A helical minibinder against Weissella aminopyrimidine aminohydrolase

This site on Weissella aminopyrimidine aminohydrolase posed a problem of mixed chemistry. Lysines, polar groups and hydrophobic side chains lay close together, so a binder had to cover nonpolar surface without stranding a charge or a hydrogen-bonding group.

The target sequence was: MKFNQYLLSKSKAKRQTIAGTAFVQALINGTLSQNARNYYVAQDHFYVDKFDAFFQTVTQKLPQTLQAQQPHGNGLEAEAHQALKPDEDLSNISVGDHNLTYLKHIEVAVSQSDPVAGILALLPCTESYHLLAREFSEQAALPFQDWFNYYTSQDYMATTHWLWQTLNTLVPDIGVLSVEQLAAWTKIYQQAYEDEINFWQAVPMTKDN

The starting minibinder, 79 residues long, was: SSPPLTPEKKAILDELSDHAEAVFNKREGSGDRSLEDDYDDAVDLIVDAIDAVRHGAKLSVAEAMLARVRKQVRKVLSY

Predicted structure:
Amino acid sequence: MKFNQYLLSKSKAKRQTIAGTAFVQALINGTLSQNARNYYVAQDHFYVDKFDAFFQTVTQKLPQTLQAQQPHGNGLEAEAHQALKPDEDLSNISVGDHNLTYLKHIEVAVSQSDPVAGILALLPCTESYHLLAREFSEQAALPFQDWFNYYTSQDYMATTHWLWQTLNTLVPDIGVLSVEQLAAWTKIYQQAYEDEINFWQAVPMTKDN
Amino acid sequence: SSPPLTPEKKAILDELSDHAEAVFNKREGSGDRSLEDDYDDAVDLIVDAIDAVRHGAKLSVAEAMLARVRKQVRKVLSY
């Protein structure tokens, strides 16, 4: 069995929980408050800066053939943030503990000698945004449709597919892993999904003042 | 470590691996997103059966799980 196929089965319930969050439902319906959008964009701007550095660190550990296949997706996250129409100055919004906890999980995984651990911590953010946007892109209400367009873009889809192909190249079948190794690596991936859920759930859904 | 696999349990794991590949290939060839839940159900049954066998499930339990896998896989391959 392919490792990405195994992992997507293990994340199905958590991906459904993400889709069911108040933030994501309001995003789909076009009803996000200004406070919710400001808070999310401030958190995600800090997160993406650190995430991209960790992504580059893991990529440098990969075989050259896999590095040569990496898509050239750059700088489009700013378009996703602008699609949520944040206020111009978000400097008064502090980084949440849930954000730092998530980035710490990724840091620990990326610091391991085997790059598979780092990929498993980075994958939930990348694949869950793509899969969420792909599921709801045709249903999304007009004010925030460009957020969905970013995460279903050819460049974002290519990055998601490259991560899946990289994982399946490094681990060609789950049967090559011991029971203990499969469980330990699956736990890294599942913990990152819990951190994803906390990231969505931490957004204050109160009305604008 | 897990106990050595019996020939019967190894045969079950080999068949489950074949089912996972068949569902993967069928899903990649499909353009119909209304079938995604049925493909997901097949993969979930396969994953549950693989995990159970690798964690030392009794042969009778593994065979019952494989029977459920066969039924759902036959359904999705007929699309």

All structures and outcomes here were computed, and none was checked by experiment. Each design carried a mutation in the binder and was compared with the incumbent, the best design up to that point.

For p.Ser2Phe, the predicted effect on binding was negligible. Serine, in the binder's opening loop, grazed target Val179 and Glu180. Phenylalanine settled against Val179, a reasonable hydrophobic pairing, but one that apparently added little.

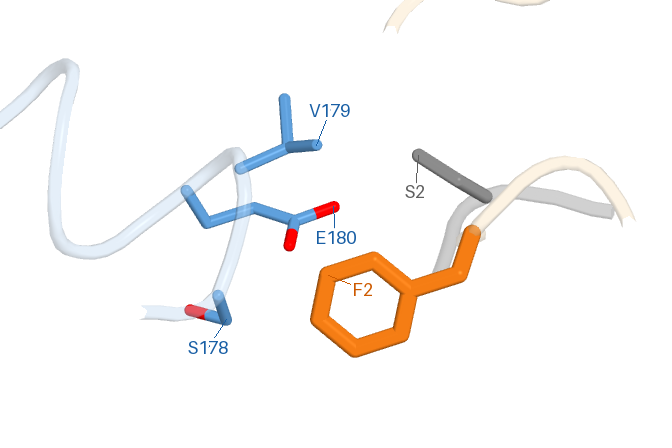
The site of p.Ser2Phe beside target Ser178, Val179 and Glu180, with the old side chain gray, the new one orange and target residues blue. Throughout, dashed lines are the polar contacts of just the one model drawn; the text goes by what most predictions agree on, which may be fewer bonds.

Consider p.Asp51Pro. Relative to the incumbent, predicted affinity fell sharply. The aspartate, in helix 2, had hydrogen-bonded to target Tyr6, rested against it and formed a salt bridge with target Lys10. The proline variant could not be placed reliably. Proline lacks both the carboxylate and the backbone NH that a helix needs, so lost contacts, a distorted helix or both could have been responsible.

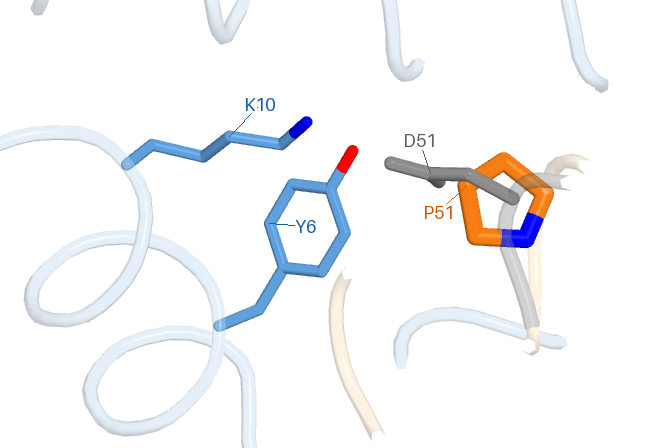
The p.Asp51Pro variant laid onto the earlier pose, with target Tyr6 and Lys10.

When placed in the incumbent, p.Val43Asn left modelled binding about where it was. Valine in helix 2 lay against target Gln5. Asparagine kept that contact and added a hydrogen bond to the Gln5 backbone, perhaps only repaying the cost of taking an amide out of water.

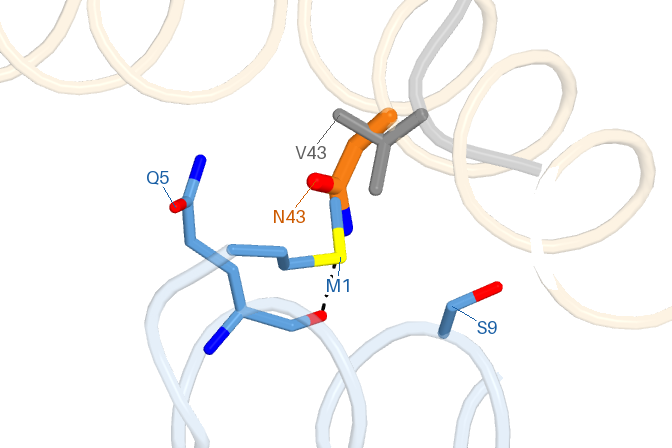
The site of p.Val43Asn, with target Met1, Gln5 and Ser9.

Next came p.Arg33Ser, and predicted binding worsened. This helix 2 arginine had hydrogen-bonded to the backbone of target Arg134, despite their like charges. Serine made no lasting contact, and binder Asp40 also came away from target Lys12. The longer side chain's reach may have outweighed the repulsion.

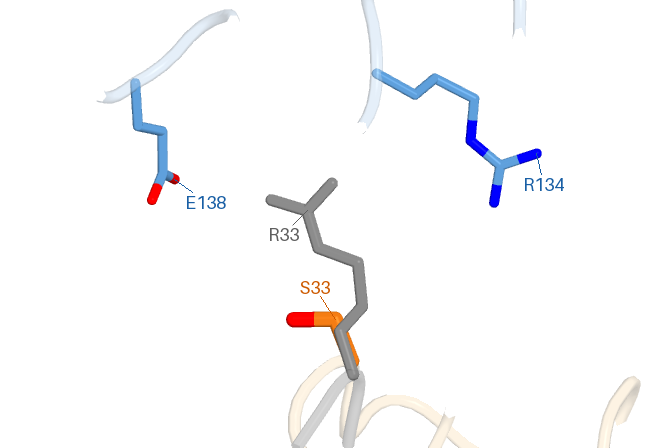
The site of p.Arg33Ser, with target Arg134 and Glu138.

What p.Phe24Glu did to computed binding was strengthen it, and this design became the incumbent. Phenylalanine in helix 1 had leaned on target Lys2 and Gln5, whereas glutamate only brushed Gln5. Those contacts did not explain the gain, although an aromatic ring may have been poorly suited to this polar edge.

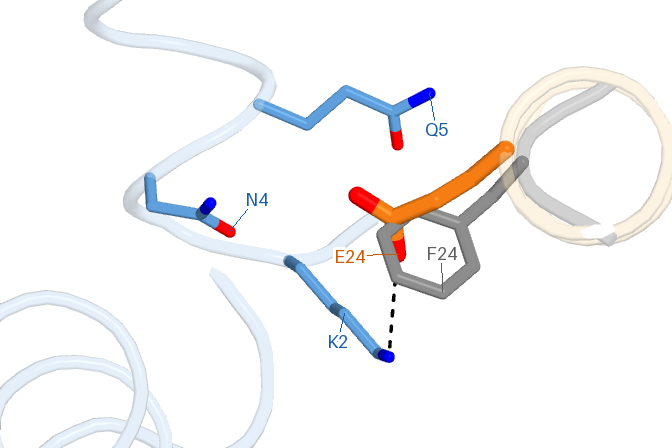
The site of p.Phe24Glu, with target Lys2, Asn4 and Gln5.

For p.Arg68Lys, the prediction was essentially unchanged. Neither residue at this helix 3 position held a contact with the target, and the charge was conserved.

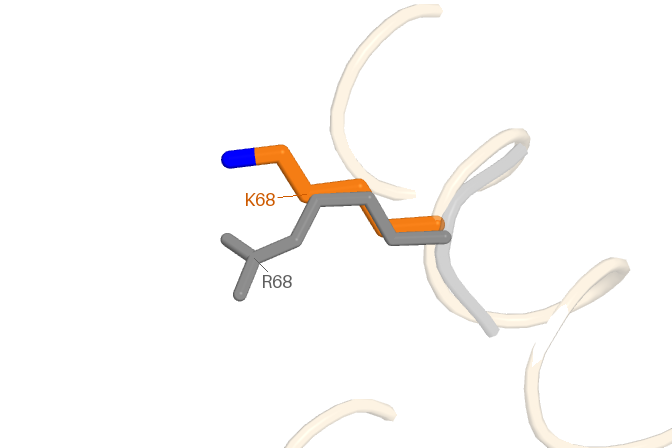
The site of p.Arg68Lys, with no target residue near enough to draw.

Consider p.Asp44Asn. Predicted affinity was neither raised nor lowered appreciably. Aspartate in helix 2 hydrogen-bonded to target Ser9 and paired with target Lys12; the neutral amide kept only the hydrogen bond. Lys12 also lost binder Asp41 but gained salt bridges with binder Asp37 and Asp40, suggesting that neighboring acids could stand in for one another.

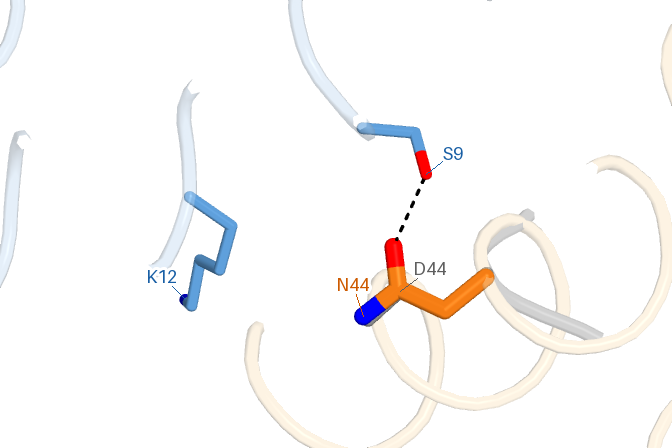
The site of p.Asp44Asn, with target Ser9 and Lys12.

Introduced into the incumbent, p.Asp37Tyr left expected binding much as before. Neither the aspartate nor the tyrosine engaged the target consistently from this part of helix 2, so the ring apparently found nothing useful to cover.

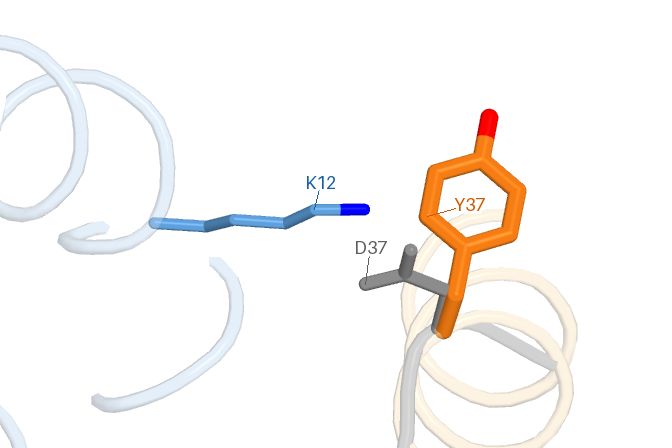
The site of p.Asp37Tyr, with target Lys12.

Then came p.Arg54Lys, and modelled binding held. Arginine in helix 2 hydrogen-bonded to the backbone at target Ile174 and Leu177 and lay against Val179. Lysine kept those bonds, added one to target Gly175 and shifted its packing to Leu182. Either long, positive side chain seemed able to serve these backbone carbonyls.

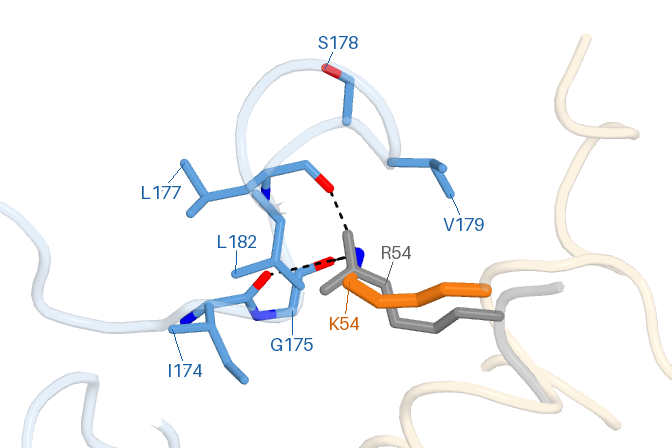
The site of p.Arg54Lys, with target Ile174, Gly175, Leu177, Ser178, Val179 and Leu182.

What p.Asp41Asn did to predicted binding was leave it roughly as it stood. A salt bridge from helix 2 to target Lys12 dwindled to a glancing contact. Binder Asp44, still available to that lysine, may have made the bridge dispensable.

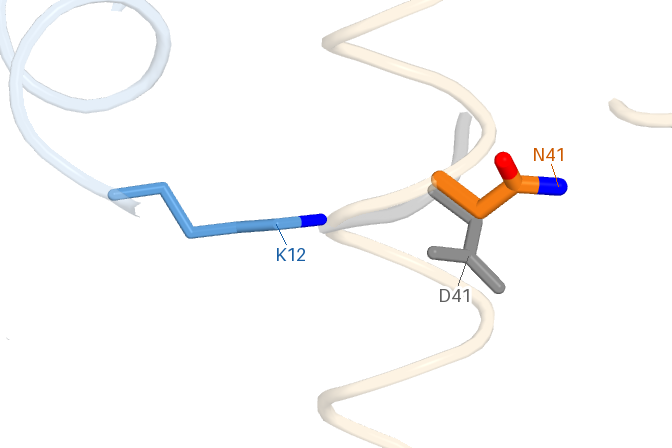
The site of p.Asp41Asn, with target Lys12.

For p.Arg27Val, the predicted effect was favorable, and the new incumbent carried it alongside Glu24. Neither arginine nor valine at this helix 1 position made steady contact with the target, so the benefit was presumably indirect. Binder Tyr39 gained a hydrogen bond to target Gln5, while binder Arg33 lost its bond to the target Arg134 backbone, which was therefore not indispensable. A small adjustment of the pose, or less positive charge facing a lysine-rich site, might have helped.

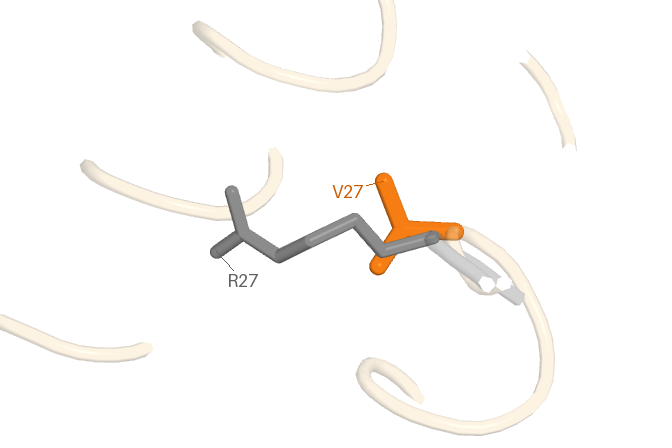
The site of p.Arg27Val, with no target residue near enough to draw.

Consider p.Val47Leu. Against the incumbent, computed affinity dropped steeply. Valine in helix 2 nestled among target Met1, Tyr6 and Ser9; leucine kept the first two but lost Ser9. The binder also lost its Asp51 hydrogen bond to Tyr6, its Val43 packing on Gln5 and its Asp41 salt bridge to Lys12. New packing by binder Glu24 on Gln5 and Asp40 on Lys12 did not compensate. Leucine was probably too long for a snug site and displaced the surrounding interface.

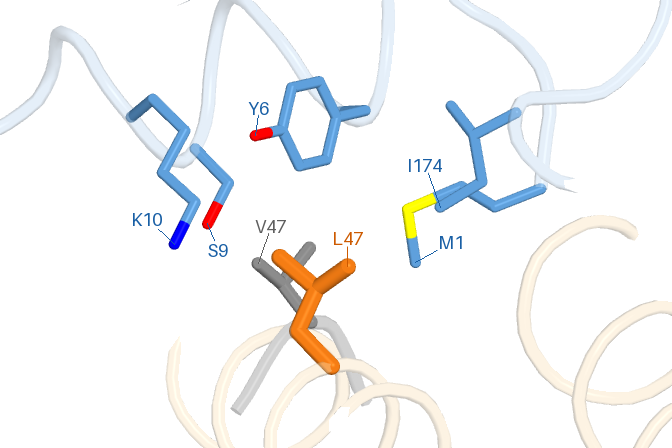
The site of p.Val47Leu, with target Met1, Tyr6, Ser9, Lys10 and Ile174.

Placed in the incumbent, p.Glu24Arg left predicted binding about level. In this background, the glutamate formed a salt bridge with target Lys2. Arginine instead lay along Lys2 and Gln5 and hydrogen-bonded to Gln5. That the charge could be reversed suggested the salt bridge was not essential.

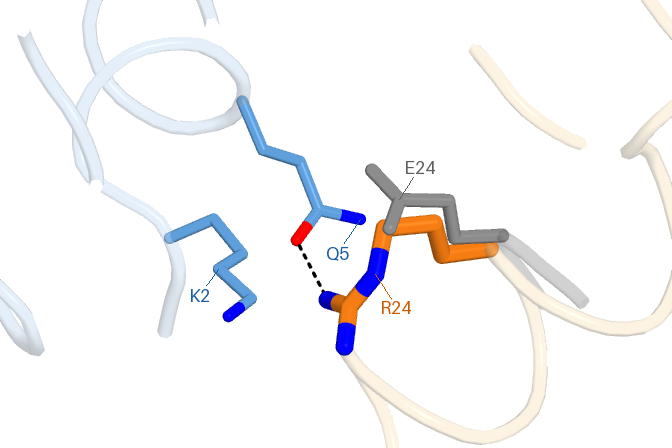
The site of p.Glu24Arg, with target Lys2 and Gln5.

With p.Asp44Glu, computed binding held. The longer acid gave up the hydrogen bond to target Ser9, now only skimming it, and the salt bridge to target Lys12, while binder Asp40 came to rest against that lysine. Neither of the Asp44 interactions therefore appeared essential.

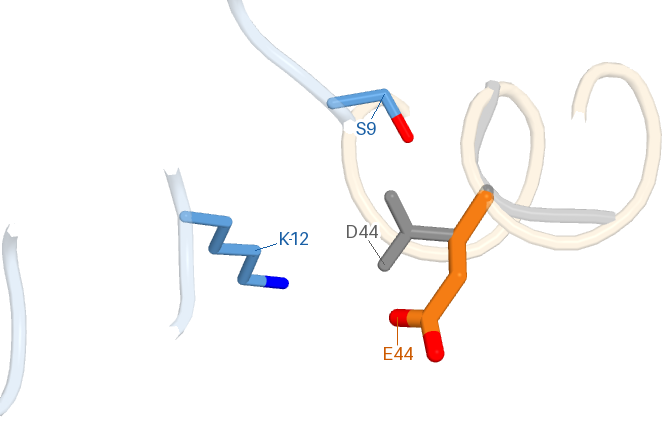
The site of p.Asp44Glu, with target Ser9 and Lys12.

What p.Ser2Leu did to expected binding was very little. The loop serine by now rested on target Val179, and leucine did the same. As with phenylalanine, extra hydrophobic bulk brought no clear reward.

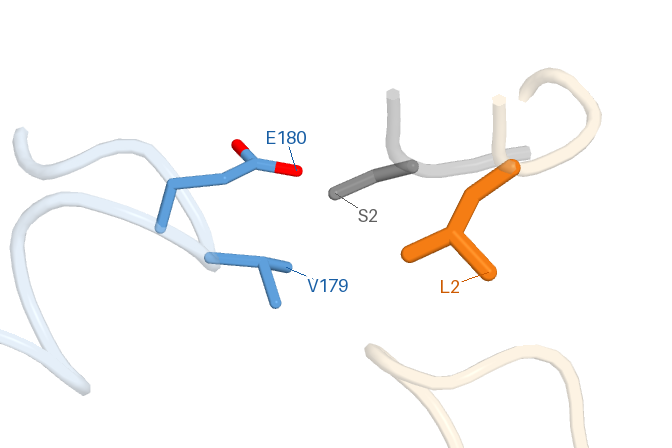
The site of p.Ser2Leu, with target Val179 and Glu180.

For p.Ile50Val, the prediction showed no clear effect. Isoleucine in helix 2 contacted target Met1 and Ile174, while the shorter valine lost Met1 and scarcely reached Ile174. Binder Ala20, Ile46 and Val47 may have covered the methionine well enough.

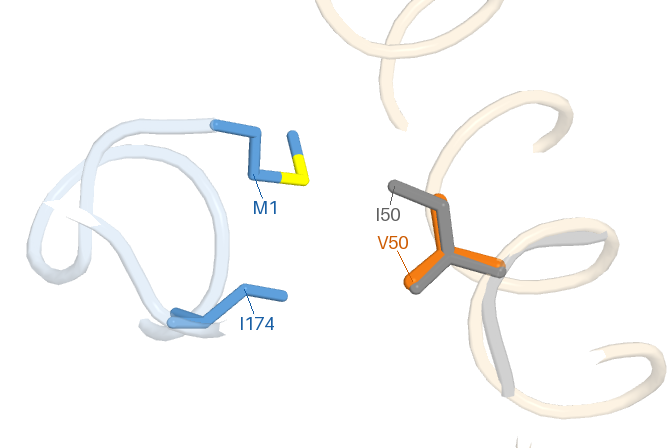
The site of p.Ile50Val, with target Met1 and Ile174.

Consider p.Glu24Leu. Modelled affinity stayed near the incumbent's. Leucine replaced the salt bridge to target Lys2 with nonpolar packing against it. Since acidic, basic and aliphatic residues fared alike, the earlier gain more likely came from removing phenylalanine than from adding a charge.

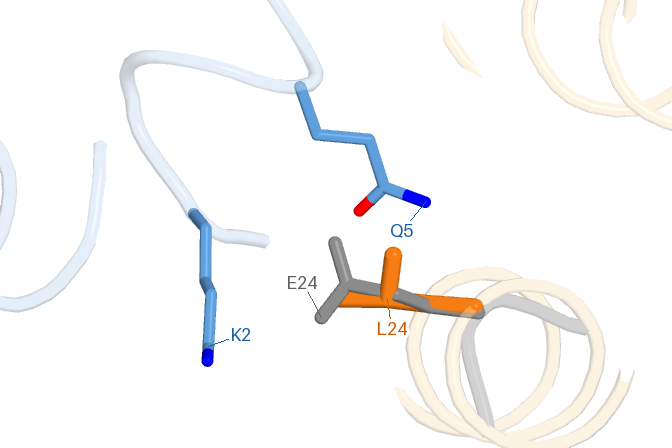
The site of p.Glu24Leu, with target Lys2 and Gln5.

The best design overall was p.Phe24Glu/p.Arg27Val, which had a confidently modelled interface and was predicted to bind better than the start.

Its sequence was: SSPPLTPEKKAILDELSDHAEAVENKVEGSGDRSLEDDYDDAVDLIVDAIDAVRHGAKLSVAEAMLARVRKQVRKVLSY

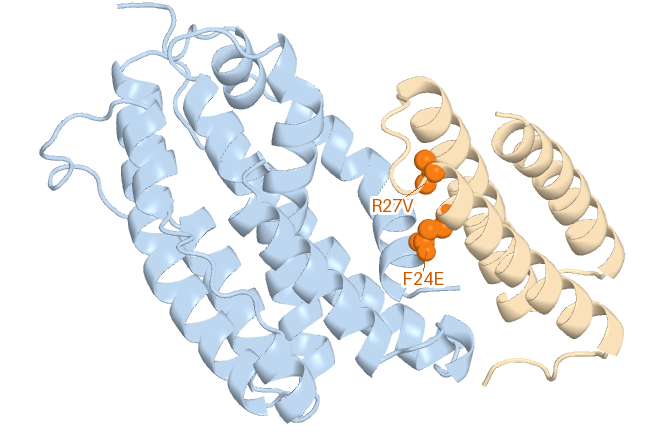
The final complex, with the target pale blue, the binder pale orange and the side chains of p.Phe24Glu/p.Arg27Val as orange spheres.

What, then, did this target want? The predictions favored an intact helix 2, with compact Val47 against target Met1, Tyr6 and Ser9, and Asp51 engaging target Tyr6 and Lys10. Binder Ala20, Ile46 and Ile50 supplied nonpolar cover for target Met1, though valine sufficed at 50. Arginine or lysine at 54 served the backbone around target Ile174 and Leu177. Acids near target Lys12 could be changed singly, and position 43 accepted valine or asparagine.

Around that core, the predictions favored valine over arginine at binder position 27, and glutamate over phenylalanine at 24, where arginine and leucine did about as well as glutamate. They argued most strongly against leucine at 47 and proline at 51, and also against shortening Arg33 to serine, at least in the starting design.